Single-residue variants of a minibinder against a Tn4371-family protein

The target is a Pseudomonadota protein involved in integration/excision of ICE Tn4371 family elements.

Target sequence: MSKTSLKIGPLPDKTPQKLTVLIEPSLAAELEDYARVHSQLHGEDAAVPVLVPHMLEAFLASDSGFRKARRSLPDISRSTG

Starting binder sequence: SNVPLHVPVDLERVKRILGKDGARDFIEHPEDWVAEARRNLSPVVARFMAAVIREVARELKKRQ

This is the structural model for those sequences.
Amino acid sequence: MSKTSLKIGPLPDKTPQKLTVLIEPSLAAELEDYARVHSQLHGEDAAVPVLVPHMLEAFLASDSGFRKARRSLPDISRSTG
Amino acid sequence: SNVPLHVPVDLERVKRILGKDGARDFIEHPEDWVAEARRNLSPVVARFMAAVIREVARELKKRQ
């Protein structure tokens, strides 16, 4: 069932993981300010924990993710001068 | 002293975005990804992303 159970079933509607991230109190205060400004600018009430998965996934998929993927390829050499 | 922040992260989606080789690199070298965040994100966001990266890498390593 669990290995091959994907027939037409319900869509996942829950976050599969909760992670606890420890941050310094000064960073927490800055993030609360960041979320407050974001909410005022967009008229939305988006708390930091809601924004985090989107920020992480965007970072991983961005140009920085491209650079990191290149580094993980075996025997990749850069052009030499 | 440190403040716990509970973050809903989809670890399977993270692995899908990274791919097999990317996920292994992320687990084995999280500090290189932290350095990349510092280069490309604002200071506040980069500090936060560093904490997230380290915790995600730890969780992915546990599940290997």
């Amino acid at each position: 069932m669990s290995k091959t159970s994907l027939k037409i079933g319900p869509l996942p509607d829950k976050t599969p993981q909760k992670l606890t991230v420890l941050i310094e109190p000064s960073l927490a205060a800055e993030l609360e300010d960041y979320a407050r400004v974001h909410s005022q600018l967009h008229g939305e009430d988006a708390a930091v924990p809601v924004l985090v998965p989107h920020m992480l996934e965007a970072f991983l998929a961005s140009d920085s993710g491209f650079r990191k993927a290149r580094r993980s390829l075996p025997d990749i050499s850069r052009s030499t001068g | 002293s440190n403040v716990p922040l509970h973050v809903p992260v989809d670890l399977e989606r993270v692995k899908r975005i990274l791919g097999k080789d990317g996920a292994r690199d992320f687990i084995e070298h999280p500090e290189d990804w932290v350095a990349e965040a510092r280069r490309n994100l604002s200071p506040v966001v980069a500090r936060f992303m560093a904490a997230v990266i380290r915790e995600v890498a730890r969780e992915l390593k546990k599940r290997q």

All structures and outcomes are computed rather than measured, with each effect inferred by comparing predicted interfaces.

The binder replacement p.Pro4Glu leaves predicted binding about the same. In the binder's strand, proline only grazes target Thr20, Val21 and Leu22, whereas glutamate rests against Thr20 and Leu22. The closer contact brings no evident benefit, so the starting design remains the baseline, the best design so far.

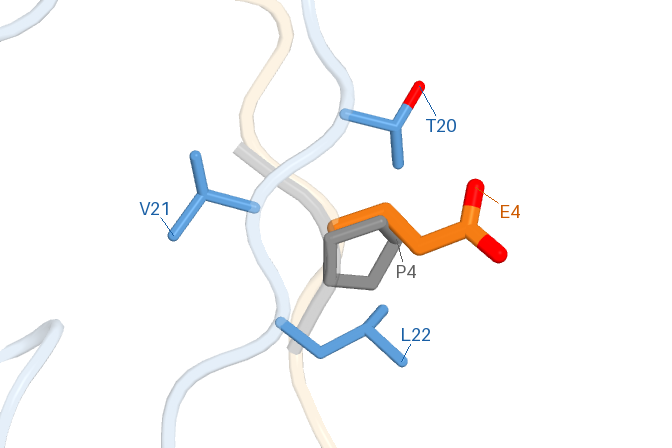
Binder p.Pro4Glu beside target Thr20, Val21 and Leu22, with the old side chain gray, the new one orange and target residues blue. Dashes in these pictures mark polar contacts in a single prediction; the description keeps to bonds found in a majority of the models.

Further along the strand, p.His6Asn has no appreciable effect on predicted binding. Histidine both packs against and hydrogen-bonds to target Thr20. Asparagine keeps only the hydrogen bond, suggesting that the ring's packing is dispensable.

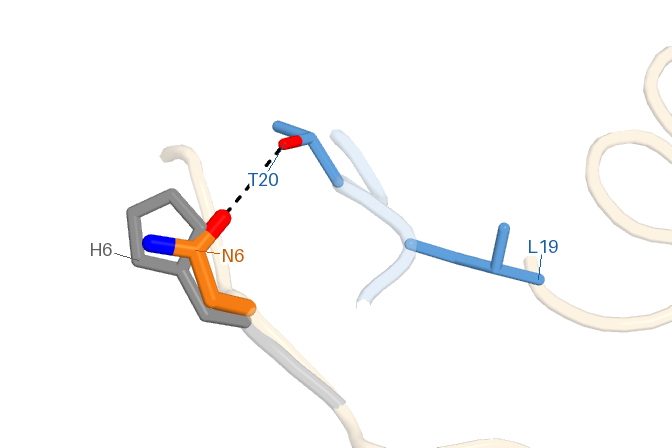
Binder p.His6Asn with target Leu19 and Thr20.

Predicted binding is essentially unchanged by p.Asp25Glu, in the second helix. Aspartate has no consistent target partner, and the longer glutamate just reaches target Arg71. Hydrogen bonds appear elsewhere, including one from binder Trp33 to target Asp63, without a net advantage.

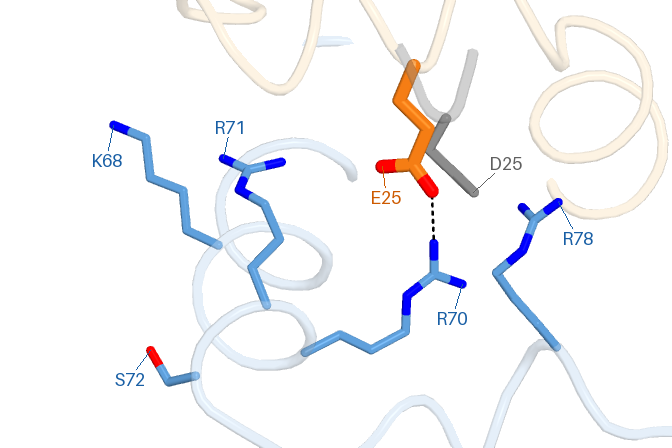
Binder p.Asp25Glu with target Arg70, Arg71 and Ser72.

The p.His6Met variant matches the baseline in predicted binding. Methionine gives up the contacts with target Thr20 and lies against target Lys18, so the hydrogen bond also appears replaceable.

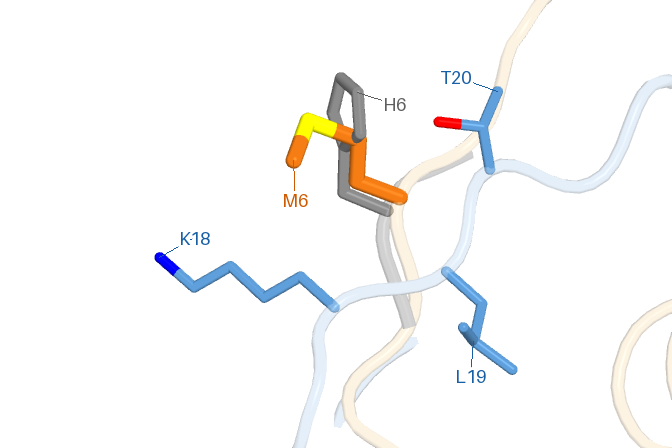
Binder p.His6Met with target Lys18, Leu19 and Thr20.

In the loop after the second helix, p.His29Met is neutral for predicted binding. Neither side chain engages the target consistently, which probably leaves the added hydrophobic surface unused.

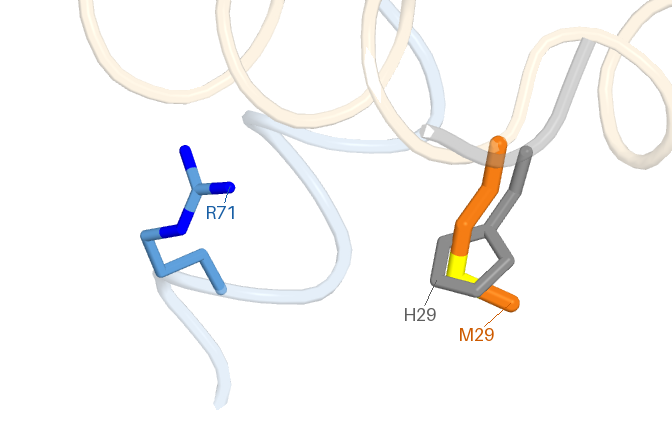
Binder p.His29Met with target Arg71.

With p.Arg39Tyr, predicted binding again holds level. This third-helix position makes no lasting target contact as either a charged or an aromatic residue.

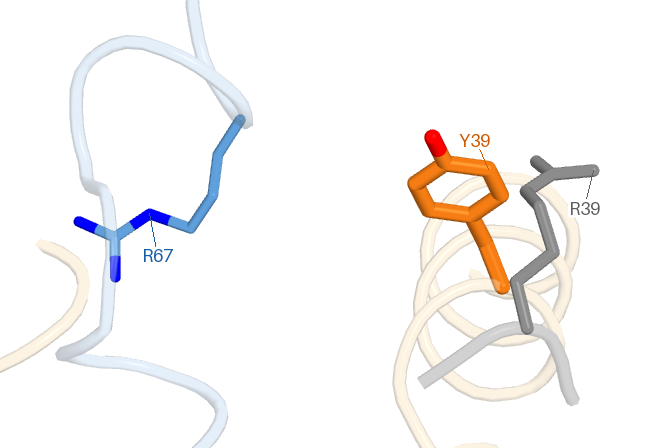
Binder p.Arg39Tyr with target Arg67.

In the same helix, p.Ala37Leu makes little difference to predicted binding. Alanine already meets the ring of target Phe59, and leucine keeps that partner. The site seems to accommodate extra bulk without rewarding it.

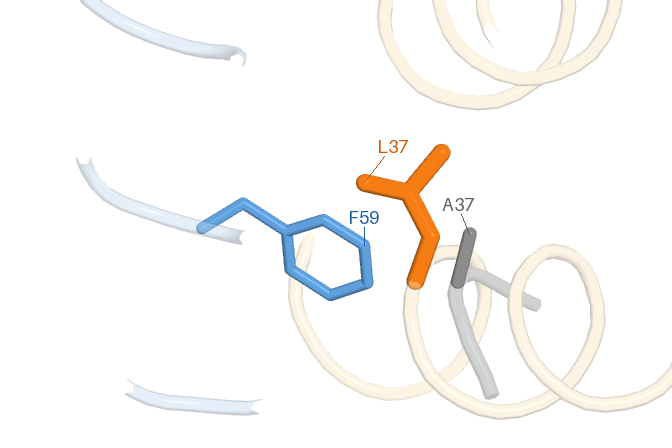
Binder p.Ala37Leu with target Phe59.

The strand replacement p.Pro8Phe is predicted to bind about as well as the baseline. Proline's contact with target Pro49 gives way to phenylalanine's with target Lys18, perhaps an even exchange. None of the replacements so far is retained.

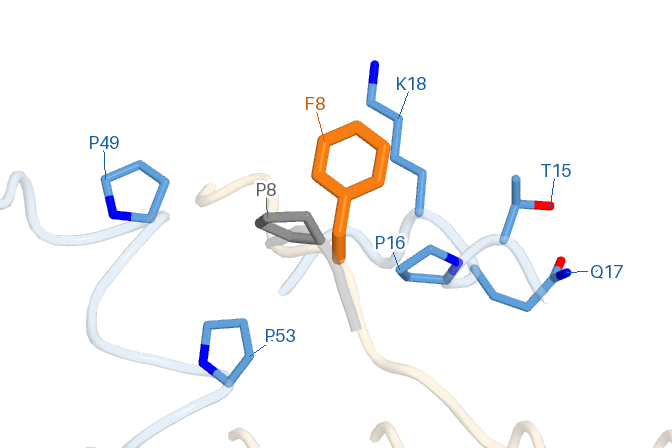
Binder p.Pro8Phe with target Pro16, Lys18 and Pro49.

Predicted binding is stronger with p.Phe48Leu, in the fourth helix, and this variant becomes the baseline. Phenylalanine sits among target Ile23, Leu31, Val48 and Val52; leucine keeps Leu31 and Val52, releases the other two and adds target Met55. Binder Val3, Val7 and Glu55 also gain contacts, with target Ala28, Pro49 and Leu19 respectively. A smaller, branched side chain may fit this aliphatic patch better than a rigid ring, letting both strand and helix settle against the target.

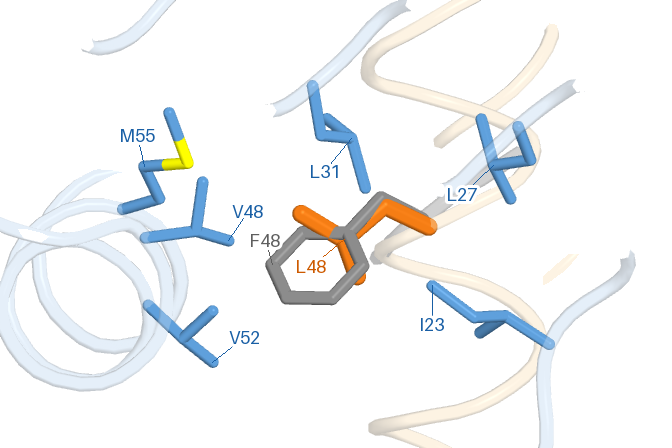
Binder p.Phe48Leu among target Ile23, Leu31, Val48, Val52 and Met55.

On the new baseline, p.His6Glu leaves predicted binding much as it is. Glutamate loses the hydrogen bond to target Thr20 and only brushes that residue and its surroundings. Together with the asparagine and methionine variants, this suggests that the side chain at binder position 6 matters little.

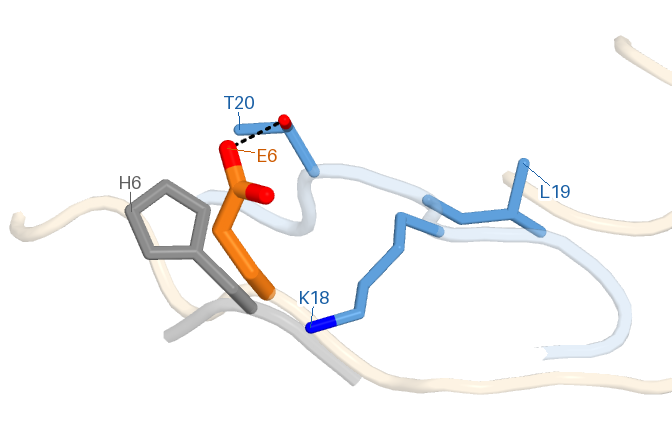
Binder p.His6Glu with target Lys18, Leu19 and Thr20.

No clear change in predicted binding follows p.Arg13Lys, in the first helix. Both residues lie against target Glu57 and form a salt bridge with it, so either positive group appears to serve.

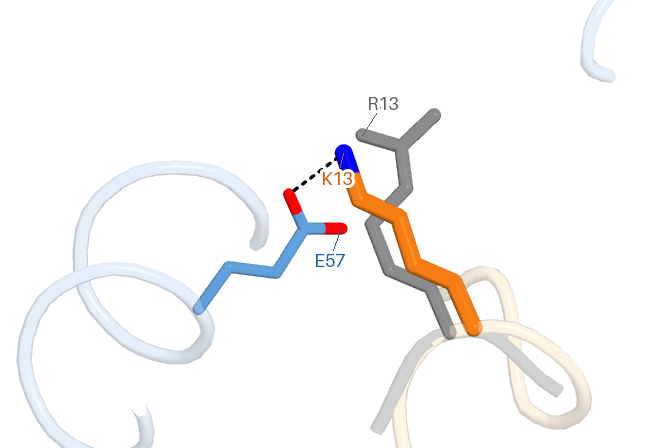
Binder p.Arg13Lys with target Glu57.

The p.Asp10Ile variant has far weaker predicted binding and is set aside. In the baseline, this aspartate links the strand to the first helix without a stable target contact; isoleucine only skims target Pro53 and Leu56. The binder nevertheless shifts: its Val3 switches backbone hydrogen bonding from target Ile23 to Val21, and its Ser1 takes over at Ile23. Aspartate often stabilizes the start of a helix, and losing that support could explain the slipped strand pairing, although the local contacts do not establish a cause.

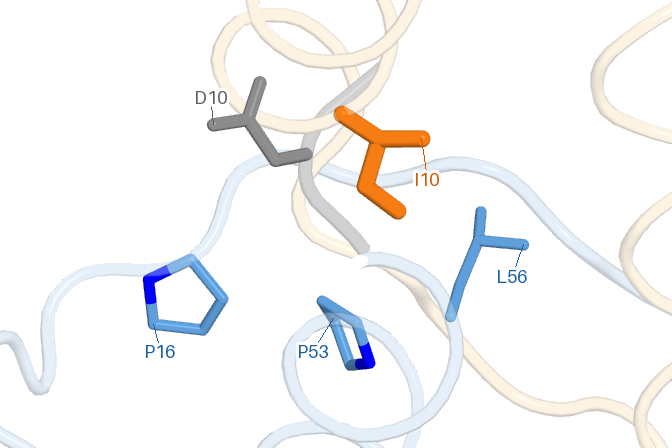
Binder p.Asp10Ile with target Pro16, Pro53 and Leu56.

Reversing a third-helix charge with p.Glu36Lys yields similar predicted binding. Lysine preserves the contact with target Phe59 and adds a salt bridge to target Asp63. Competition from water often limits the value of surface ion pairs, which may apply here. The baseline keeps glutamate.

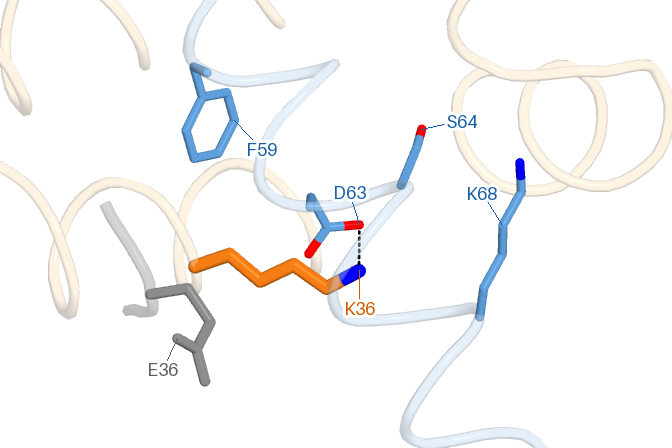
Binder p.Glu36Lys with target Phe59 and Asp63.

Predicted binding becomes much weaker with p.Val52Lys, which is not retained. The binder's valine, in the fourth helix, nestles against target Val21, Val52 and Leu56. The lysine variant cannot be placed reliably on the target, so its contacts are unknown. A likely cause is the cost of forcing a long, charged side chain into a hydrophobic cluster.

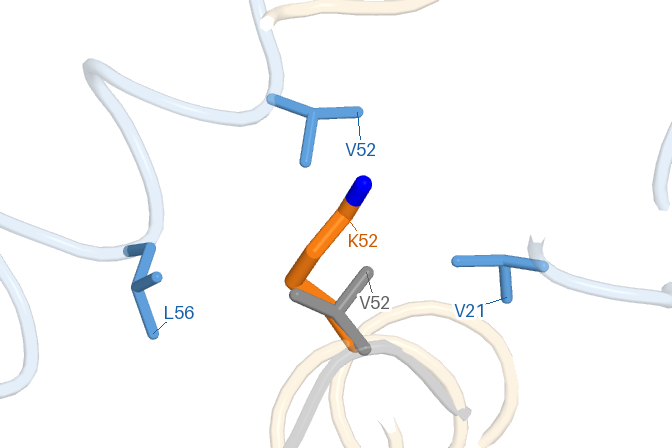
Binder p.Val52Lys superimposed on the baseline pose, with target Val21, Val52 and Leu56.

The neighboring replacement p.Ala51Val gives stronger predicted binding and joins Leu48 in the baseline. Alanine scarcely reaches target Val21, Leu22 and Ile23, whereas valine packs against Val21, a contact that binder Val52 now relinquishes. Binder Leu5 also gains target Val21, while binder Pro8 and Leu41 meet target Pro16 and Phe59 respectively. The added methyl groups plausibly fill a gap between the binder's helix and the target's strand.

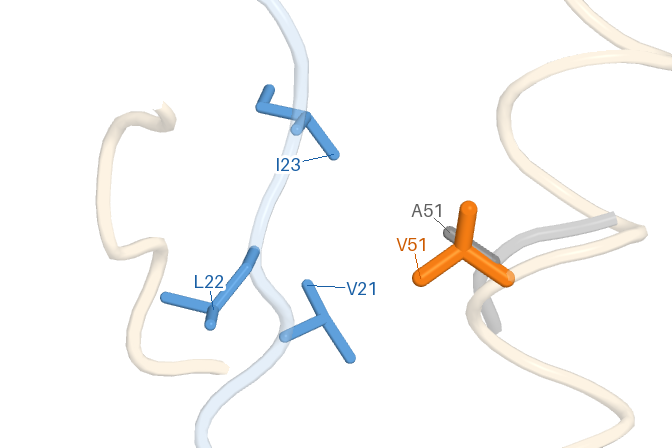
Binder p.Ala51Val with target Val21, Leu22 and Ile23.

Back in the strand, p.Leu5Ile produces comparable predicted binding, and leucine stays. Both isomers pack against target Val21 and share backbone hydrogen bonding with it. Isoleucine trades target Val48 and Pro49 for Ile23, apparently an equivalent hydrophobic arrangement.

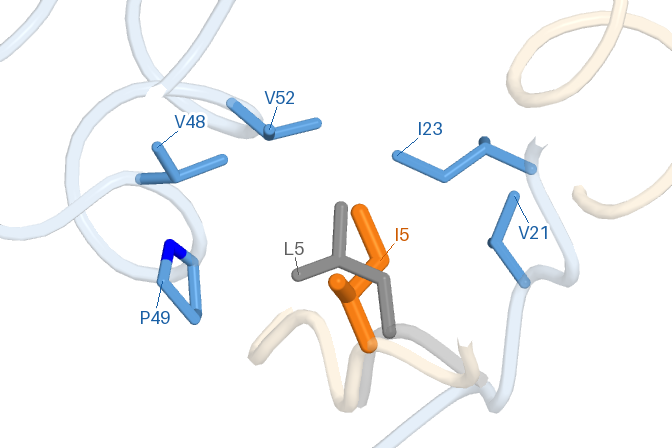
Binder p.Leu5Ile with target Val21, Ile23, Val48 and Pro49.

In the first helix, p.Leu18Tyr makes predicted binding far weaker and is dropped. Tyrosine keeps leucine's contact with target Leu60 and also reaches target Phe66. Elsewhere, some packing is gained, but binder Pro8 loses target Pro49, and binder Val52 loses target Val52. The bulky, polar-tipped ring may disturb how the binder sits, though these contacts do not account for so large an effect.

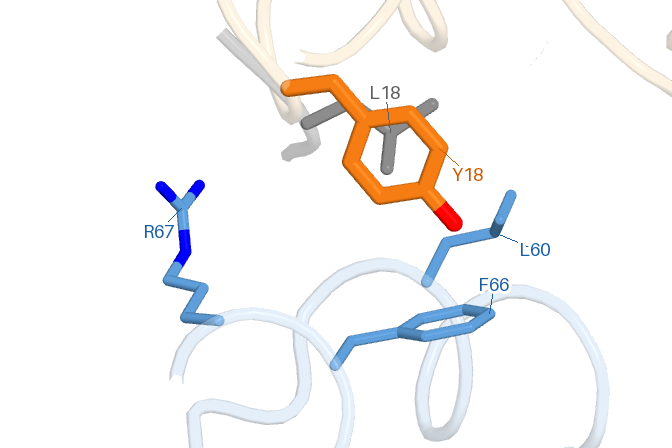
Binder p.Leu18Tyr with target Leu60, Phe66 and Arg67.

The p.Val7Phe variant shows stronger predicted binding and is carried forward. Phenylalanine preserves this strand position's backbone hydrogen bonding to target Leu19 and its packing against target Leu19 and Val52, while extending to target Val21. Nearby, binder Val3 and Leu5 gain packing against target Ile23 and lose target Pro25 and Pro49 respectively. The ring probably fills the hydrophobic space between the target's strand and helix more completely than valine does.

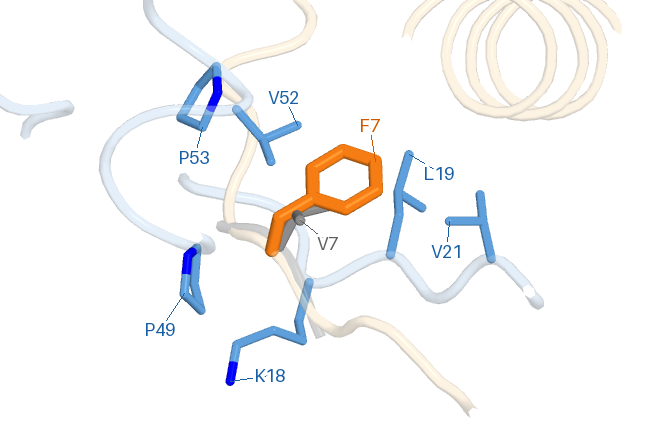
Binder p.Val7Phe with target Leu19, Val21 and Val52.

The best design overall combines p.Val7Phe, p.Phe48Leu and p.Ala51Val. Its predicted binding is far stronger than that of the starting design, and its interface is modelled with confidence.

Final binder sequence: SNVPLHFPVDLERVKRILGKDGARDFIEHPEDWVAEARRNLSPVVARLMAVVIREVARELKKRQ

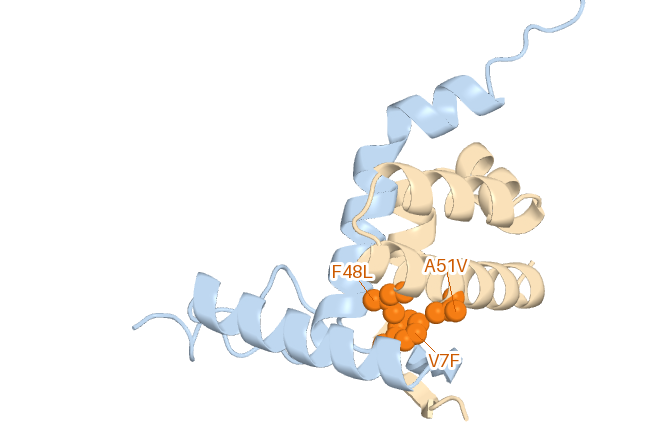
The final complex, with the target pale blue, the binder pale orange and the side chains that differ from the start as orange spheres.

The predictions favor a binder whose strand pairs with the target's, through backbone hydrogen bonds from binder positions 3, 5, 7 and 9 to target Ile23, Val21, Leu19 and Gln17. Around this pairing, they favor hydrophobic side chains sized to each site: an aromatic ring at binder position 7, leucine rather than phenylalanine at 48, valine rather than alanine at 51, and a compact nonpolar residue at 52. Leucine or isoleucine suits position 5. In the model, binder Ile17, Leu18, Phe26 and Trp33 cover target Leu60, and binder Ala37, Leu41 and Ile53 surround target Phe59, though most of these positions are untested. Positive residues at binder positions 13 and 47 complement target glutamates, with lysine serving as well as arginine at 13.

The predictions disfavor lysine at binder position 52, tyrosine in place of Leu18, and isoleucine in place of Asp10, even though that aspartate makes little contact itself. The replacements tried at binder positions 4, 6, 8, 25, 29, 36, 37 and 39 offer no predicted gain; the gains come from refining the hydrophobic fit around target Val21, Leu31 and Val52.